The target is a sulfurtransferase from Blochmannia, possibly a single domain of the protein. Its binding site is a largely helical surface where aromatic and other nonpolar side chains lie among charged ones. The binder is a 115-residue nanobody, numbered sequentially rather than by an antibody scheme. All structures and outcomes here are computational: a prediction, not an assay, decides each comparison.

Target sequence: MNQDKTNIITDLNGYLINTQDWNEKIAIKLAQSEGIILNSIHWKIIYFVRMFYQEYSMFPKIQTLINIIATQHNQKKGNSRYLIQLFPKKSVAQQIAKIAGLPKPKKCL

Starting nanobody: QVQLQESGGGLVQAGGSLRLSCAVSGIIFSKSILYWYRQAPGKQRELVAIISNSGSTFYADSAKGRFTISRDNTKNTVYLQMDNLKPEDTAVYYCNALRLVGEYWGQGTQVTVSS

Computed backbone of the complex, before any changes:
């Protein structure tokens, strides 16, 4: 049977059970299950939200993510519409958190 | 004021090695994500490697197996060891630091690989 490190253990909602198991190969597989092929902009966002969570134990505001896109690749793409193109499901925050191996984002500030 | 200073670029023959350094001041280095990007003439800037604040690394396909990113939090310096260099690696290499309040770029260092 397949006993390699590509086995992914998530909860029923698709969130990684142990965030310390996260790596780039797992992120690619989680993204594939969400219909996403990760590009360099995706990776910048993924690493940023992981850093933010390590520091504050919370998910950053969506506007902060929009600003990161604007400063990196194309100022015209620094808007919510482009972020939805990168992460197209209804809750962008939840989709990013799943791929980044983070807990489900809280609804409140 | 945040400053990023790259060094270690230069001219090298194909198959050779270079080690780039980027000294960072004005931010908490140990909590920053560090990136190396490169830009060849007439091309868009492309990601080469990432090292997270926790030490996890990611490499673009063009860099895998040949380049190694590392960091020394006691010297506030991020490194890119480049081995088995090819002419297509010729570019200006940029250090980039991302912190919670901002993103900061170095001026770049030229790497030229002759055949």
């Amino acid at each position: 049977m397949n006993q390699d490190k590509t086995n992914i253990i998530t909860d029923l909602n698709g969130y990684l059970i142990n965030t310390q198991d996260w790596n780039e190969k797992i992120a690619i597989k989680l993204a594939q299950s969400e219909g996403i092929i990760l590009n360099s902009i995706h990776w910048k966002i993924i690493y940023f939200v992981r850093m933010f969570y390590q520091e504050y134990s919370m998910f950053p505001k969506i506007q902060t993510l929009i600003n990161i896109i604007a400063t990196q690749h194309n100022q015209k793409k620094g808007n919510s519409r482009y972020l939805i193109q990168l992460f197209p499901k209804k809750s962008v925050a939840q989709q990013i958190a799943k791929i980044a191996g983070l807990p489900k984002p809280k609804k409140c500030l | 004021q945040v400053q990023l200073q790259e060094s270690g670029g230069g001219l090298v023959q194909a198959g050779g090695s270079l080690r780039l350094s980027c000294a960072v001041s004005g931010i908490i280095f140990s909590k920053s994500i560090l990136y190396w990007y490169r830009q060849a003439p007439g091309k868009q800037r492309e990601l080469v490697a990432i090292i997270s604040n926790s030490g996890s690394t990611f490499y673009a396909d063009s860099a895998k197996g040949r380049f190694t990113i590392s960091r020394d939090n006691t010297k506030n310096t991020v490194y890119l060891q480049m081995d088995n260099l090819k002419p297509e690696d010729t570019a200006v290499y940029y250090c980039n630091a991302l912190r919670l309040v901002g993103e900061y770029w170095g001026q770049g260092t030229q790497v030229t690989v002759s055949s």

Initially, binder I33, I50, S52 and F58 gather around target Y47, while binder L98 and L100 cover a nonpolar patch comprising target F48, M51, F52 and Y56. Binder K31 and R99 form salt bridges with target E55, and binder E103 with target K44. Each variant makes one swap in the incumbent, the best design so far.

## Variant 1: L100V

Introducing L100V into CDR3 raises the predicted affinity for the target. Leucine packs on target F48, M51, F52, E55 and Y56, and the shorter valine keeps all but F48. Binder K31 also loses its hold on target E55, and binder N53 leaves target M51. These losses do not explain the gain, though a compact side chain may seat more easily. V100 is carried forward.

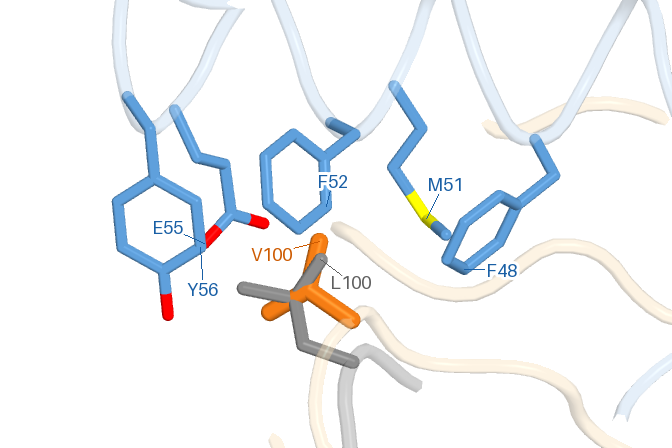
L100V beside target F48, M51, F52, E55 and Y56, with the old side chain gray, the new one orange and target residues blue. Each close-up shows one of several predicted models, with close polar atoms joined by dashes; the description keeps to bonds found in a majority of the models.

## Variant 2: R99Y

With R99Y in CDR3, binding would probably be severely compromised. Arginine forms a salt bridge with target E55, whereas the tyrosine variant has no reliable modelled pose. The charge is gone, but the bulky ring could equally be responsible.

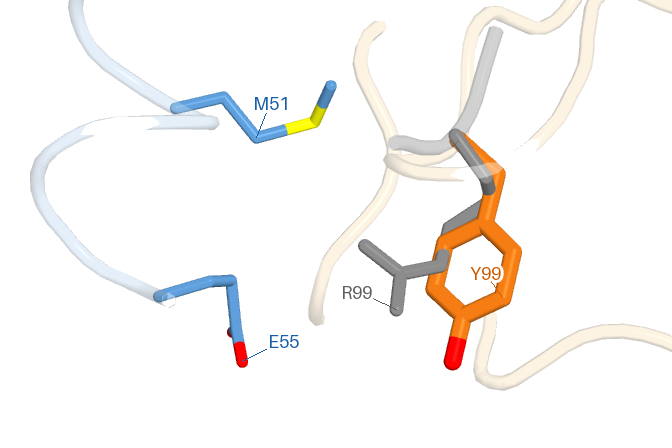
R99Y with target M51 and E55.

## Variant 3: V100M

The V100M variant is predicted to associate far less readily than the incumbent. Valine rests against target M51, F52, E55 and Y56, but with methionine the complex cannot be modelled with confidence. Both are nonpolar, so length and flexibility are the likelier problems.

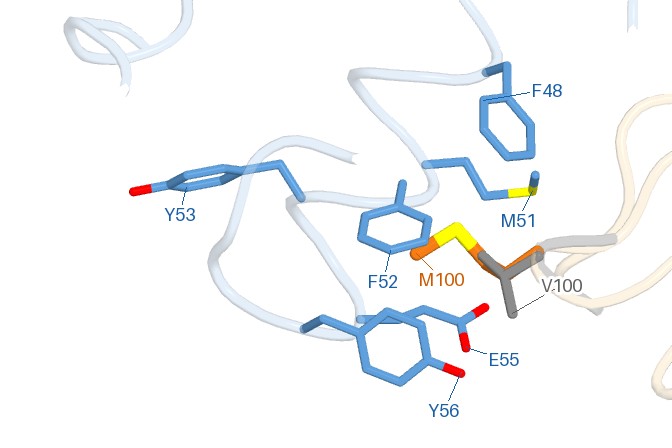
V100M, laid onto the earlier pose, with target F48, M51, F52, Y53, E55 and Y56.

## Variant 4: I33F

The I33F variant seems, in the model, to bind far less strongly than the incumbent. This CDR1 isoleucine lies against target Y47 and M51, and phenylalanine leaves the pose uncertain. The space may suit a branched aliphatic group better than a broad ring.

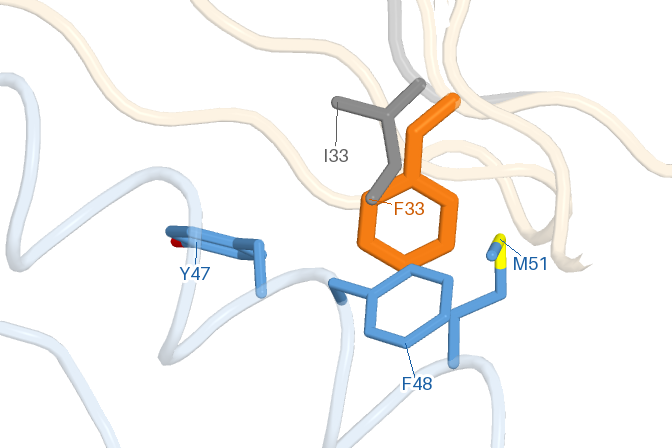
I33F with target Y47, F48 and M51.

## Variant 5: V100F

Introducing V100F sharply lowers the predicted affinity. The ring touches target F52 and Y56 but gives up valine's contacts with M51 and E55. Binder K31 regains its salt bridge to target E55, and binder N53 and F58 pack on target M51 and Y47 respectively, without compensating. As with methionine, a larger residue appears to fit poorly.

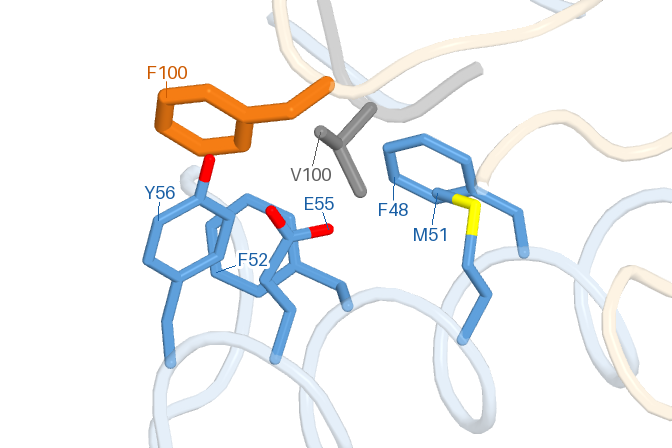
V100F with target F48, M51, F52, E55 and Y56.

## Variant 6: F58L

If F58L were made in CDR2, binding would be expected to suffer greatly. In the incumbent, phenylalanine packs on target S40 and W43; with leucine, no dependable pose emerges. Leucine may lack the reach or flat surface needed to cover the tryptophan.

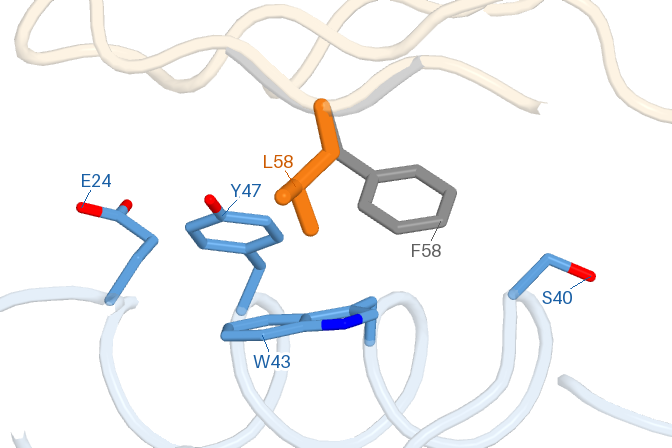
F58L, laid onto the earlier pose, with target E24, S40, W43 and Y47.

## Variant 7: S52M

The S52M variant associates far less readily than the incumbent in the prediction. The small CDR2 serine sits against target Y47, and the methionine variant cannot be placed reliably. There is probably little room beside that ring.

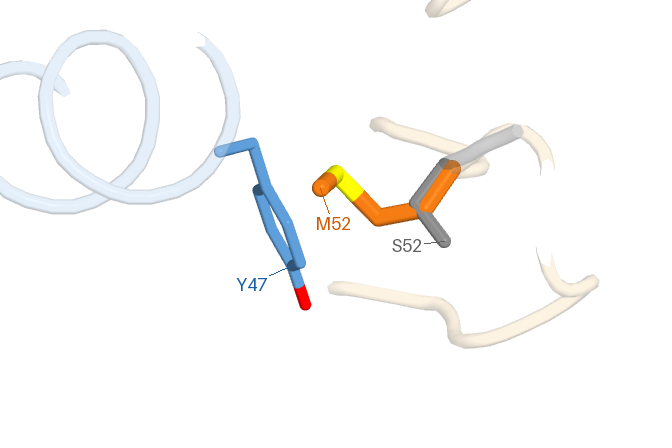
S52M, laid onto the earlier pose, with target Y47.

## Variant 8: L98F

The L98F variant appears to bind much more weakly than the incumbent, as modelled. Leucine in CDR3 packs on target F48. Phenylalanine could in principle stack there, but its pose is uncertain, suggesting that a rigid ring is hard to accommodate.

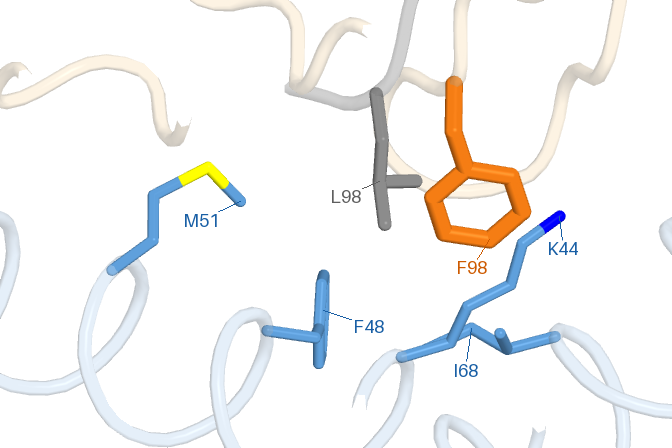
L98F with target K44, F48, M51 and I68.

## Variant 9: L98Y

Introducing L98Y greatly reduces the computed affinity. Leucine's contact with target F48 again gives way to an unreliable pose. Adding a hydroxyl does not help, which points to the ring as the shared obstacle.

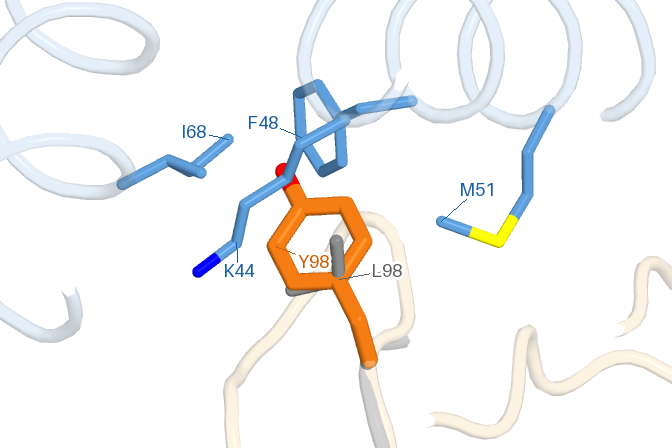
L98Y, laid onto the earlier pose, with target K44, F48, M51 and I68.

## Variant 10: I50K

With I50K in CDR2, predicted binding is compromised. Lysine keeps isoleucine's packing on target Y47 and adds a hydrogen bond to it. Binder N96 gains a hydrogen bond to target K44, and binder L98 reaches target M51. However, binder L47, S52 and N53 lose their respective contacts with target S40, Y47 and Q54. A positive charge in a largely nonpolar spot near target K44 may cost more than the new bonds return.

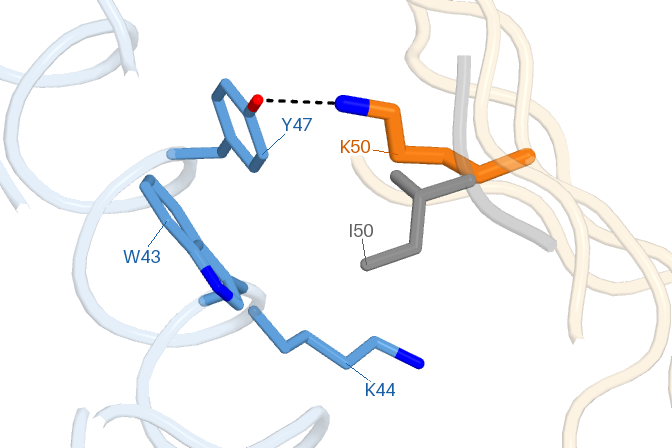
I50K with target W43, K44 and Y47.

## Variant 11: R99S

The R99S variant is expected to associate about as readily as the incumbent. Serine gives up the salt bridge to target E55 and only grazes target F48 and M51, while binder V100 also leaves E55. Binder K31, however, packs and forms a salt bridge there, and binder N53 returns to target M51. K31 may be standing in for arginine, so lost charge alone is unlikely to explain R99Y. The incumbent keeps R99.

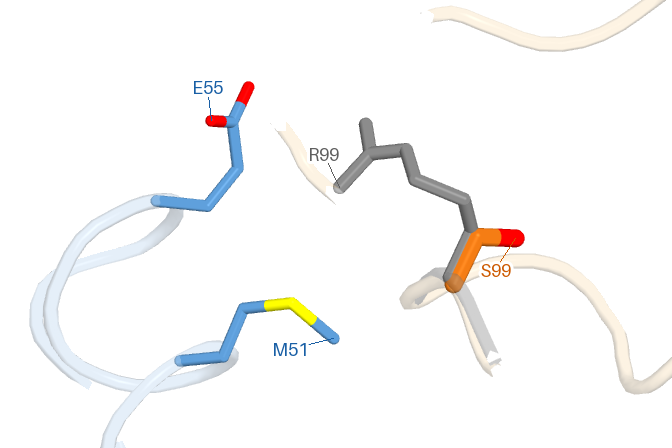
R99S with target M51 and E55.

## Variant 12: I50Y

In the model, the I50Y variant seems to bind about as strongly as the incumbent. Tyrosine packs on target Y47 as isoleucine does, although binder L47, N53 and F58 lose their respective contacts with target S40, Q54 and W43. Set beside I50K, this suggests that the position tolerates bulk better than positive charge. I50 stays.

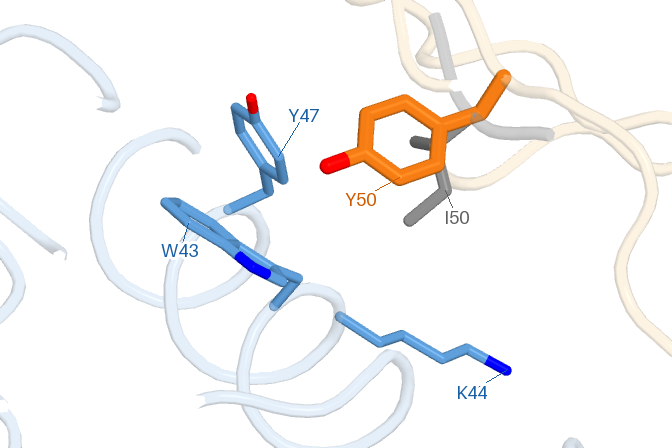
I50Y with target W43, K44 and Y47.

## Variant 13: L98K

Introducing L98K leaves the predicted affinity about level. Lysine retains the packing on target F48, presumably through its flexible hydrocarbon stem, which may adapt where rings cannot. Binder N53 gains contact with target M51, and binder S56 and the T57 backbone with target Y47. Binder Y35, Y37 and L47 lose target K44, Q72 and S40 respectively. L98 stays.

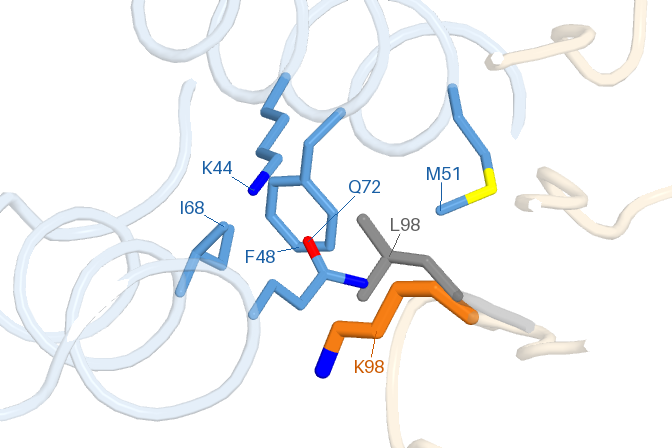
L98K with target K44, F48, M51, I68 and Q72.

## Variant 14: F58R

If F58R were made, the model indicates that binding would improve. Arginine loses phenylalanine's contact with target S40 but keeps W43, while binder I50 gains packing on target K44 and binder S56 on target Y47. Its long chain and flat guanidinium group may cover the tryptophan as leucine cannot. The acidic target E24 is nearby, but no salt bridge is seen. R58 is carried forward.

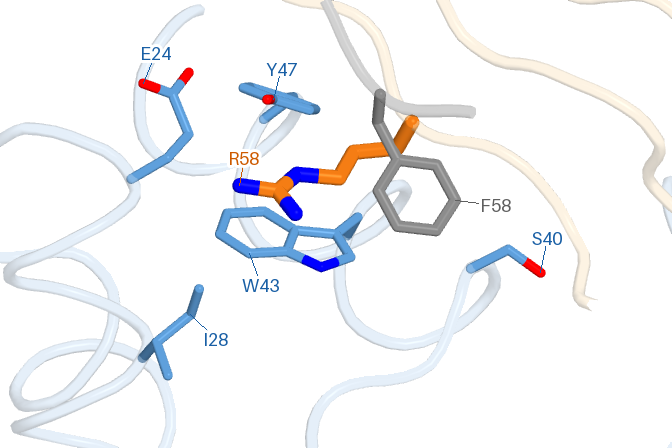
F58R with target E24, I28, S40, W43 and Y47.

## Variant 15: Y35L

The Y35L variant is predicted to associate far more readily than the incumbent. Both residues at this CDR1 position pack on target K44. With leucine, binder L98 also reaches K44, and the framework residue L47 meets target I41. Removing the ring plausibly lets the surfaces settle closer. L35 is carried forward.

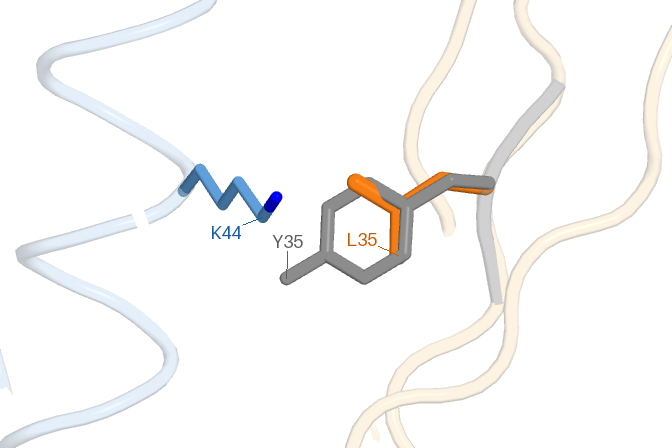
Y35L with target K44.

## Variant 16: R99K

The R99K variant seems to bind far less strongly than the incumbent in the prediction. Although the charge is conserved, the salt bridge to target E55 disappears, the pose shifts, and lysine only brushes target F52 and Y56. Since serine was tolerated in an earlier incumbent, the contacts offer no simple explanation.

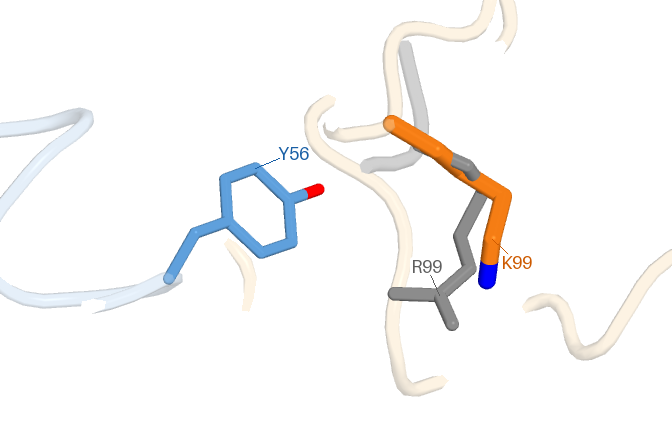
R99K with target Y56, the old binder laid onto the new pose.

## Variant 17: V100T

Introducing V100T roughly preserves the computed affinity. Threonine, close to valine in shape, keeps the packing on target M51, F52, E55 and Y56 and adds a hydrogen bond to E55. That bond may merely repay the cost of burying a hydroxyl. V100 stays.

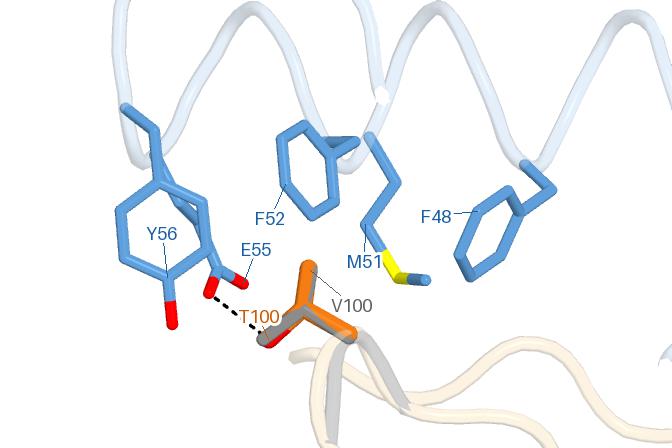
V100T with target F48, M51, F52, E55 and Y56.

## Variant 18: E103S

With E103S in CDR3, predicted binding is essentially unchanged. Glutamate forms a salt bridge with target K44 and packs on target T71, whereas serine makes no lasting contact. Binder R45 gains a hydrogen bond to target Q72. Either this compensates or the salt bridge contributes little. E103 stays.

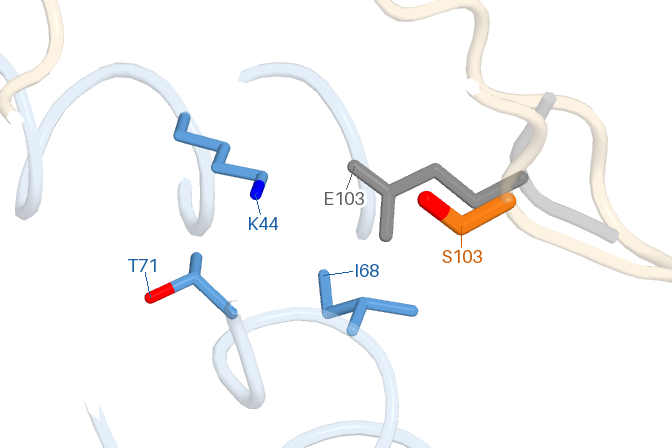
E103S with target K44, I68 and T71.

## What the predictions favor

The best design combines L100V, F58R and Y35L. Its modelled interface is confident, and it is predicted to bind far better than the starting nanobody.

Final nanobody: QVQLQESGGGLVQAGGSLRLSCAVSGIIFSKSILLWYRQAPGKQRELVAIISNSGSTRYADSAKGRFTISRDNTKNTVYLQMDNLKPEDTAVYYCNALRVVGEYWGQGTQVTVSS

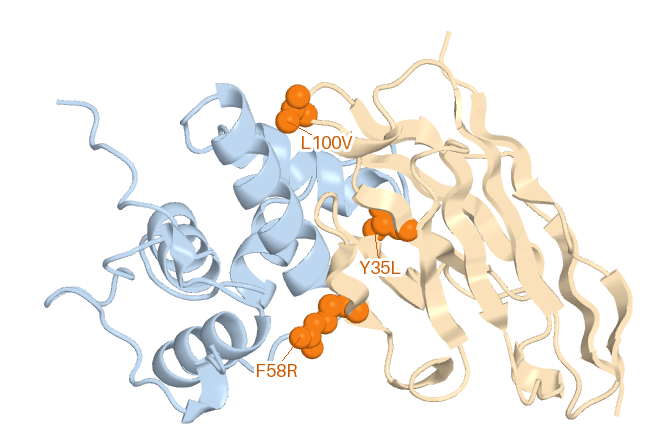
The final complex, with the target pale blue, the binder pale orange and side chains that differ from the start as orange spheres.

The predictions favor close packing along the target helix that runs through W43, K44, Y47, F48 and M51. Against target K44, binder position 35 does much better with leucine than tyrosine. Position 58 favors arginine, which in the final design lies against target E24, W43 and Y47, and it needs more than leucine offers. Around target Y47, the predictions favor isoleucine at 33, a small residue at 52 and an uncharged one, isoleucine or tyrosine, at 50. Position 98 accepts leucine or lysine against target F48, and position 100 prefers compact valine or threonine against target M51, F52, E55 and Y56.

The swaps to avoid are aromatic rings at binder positions 33, 98, 99 and 100, methionine at 52 and 100, and lysine at 50 and 99. The salt bridges from binder R99 and E103 can each be given up for serine at little predicted cost, and an added hydrogen bond does not by itself improve a design. On this surface, side-chain fit appears to matter more than additional polar contacts.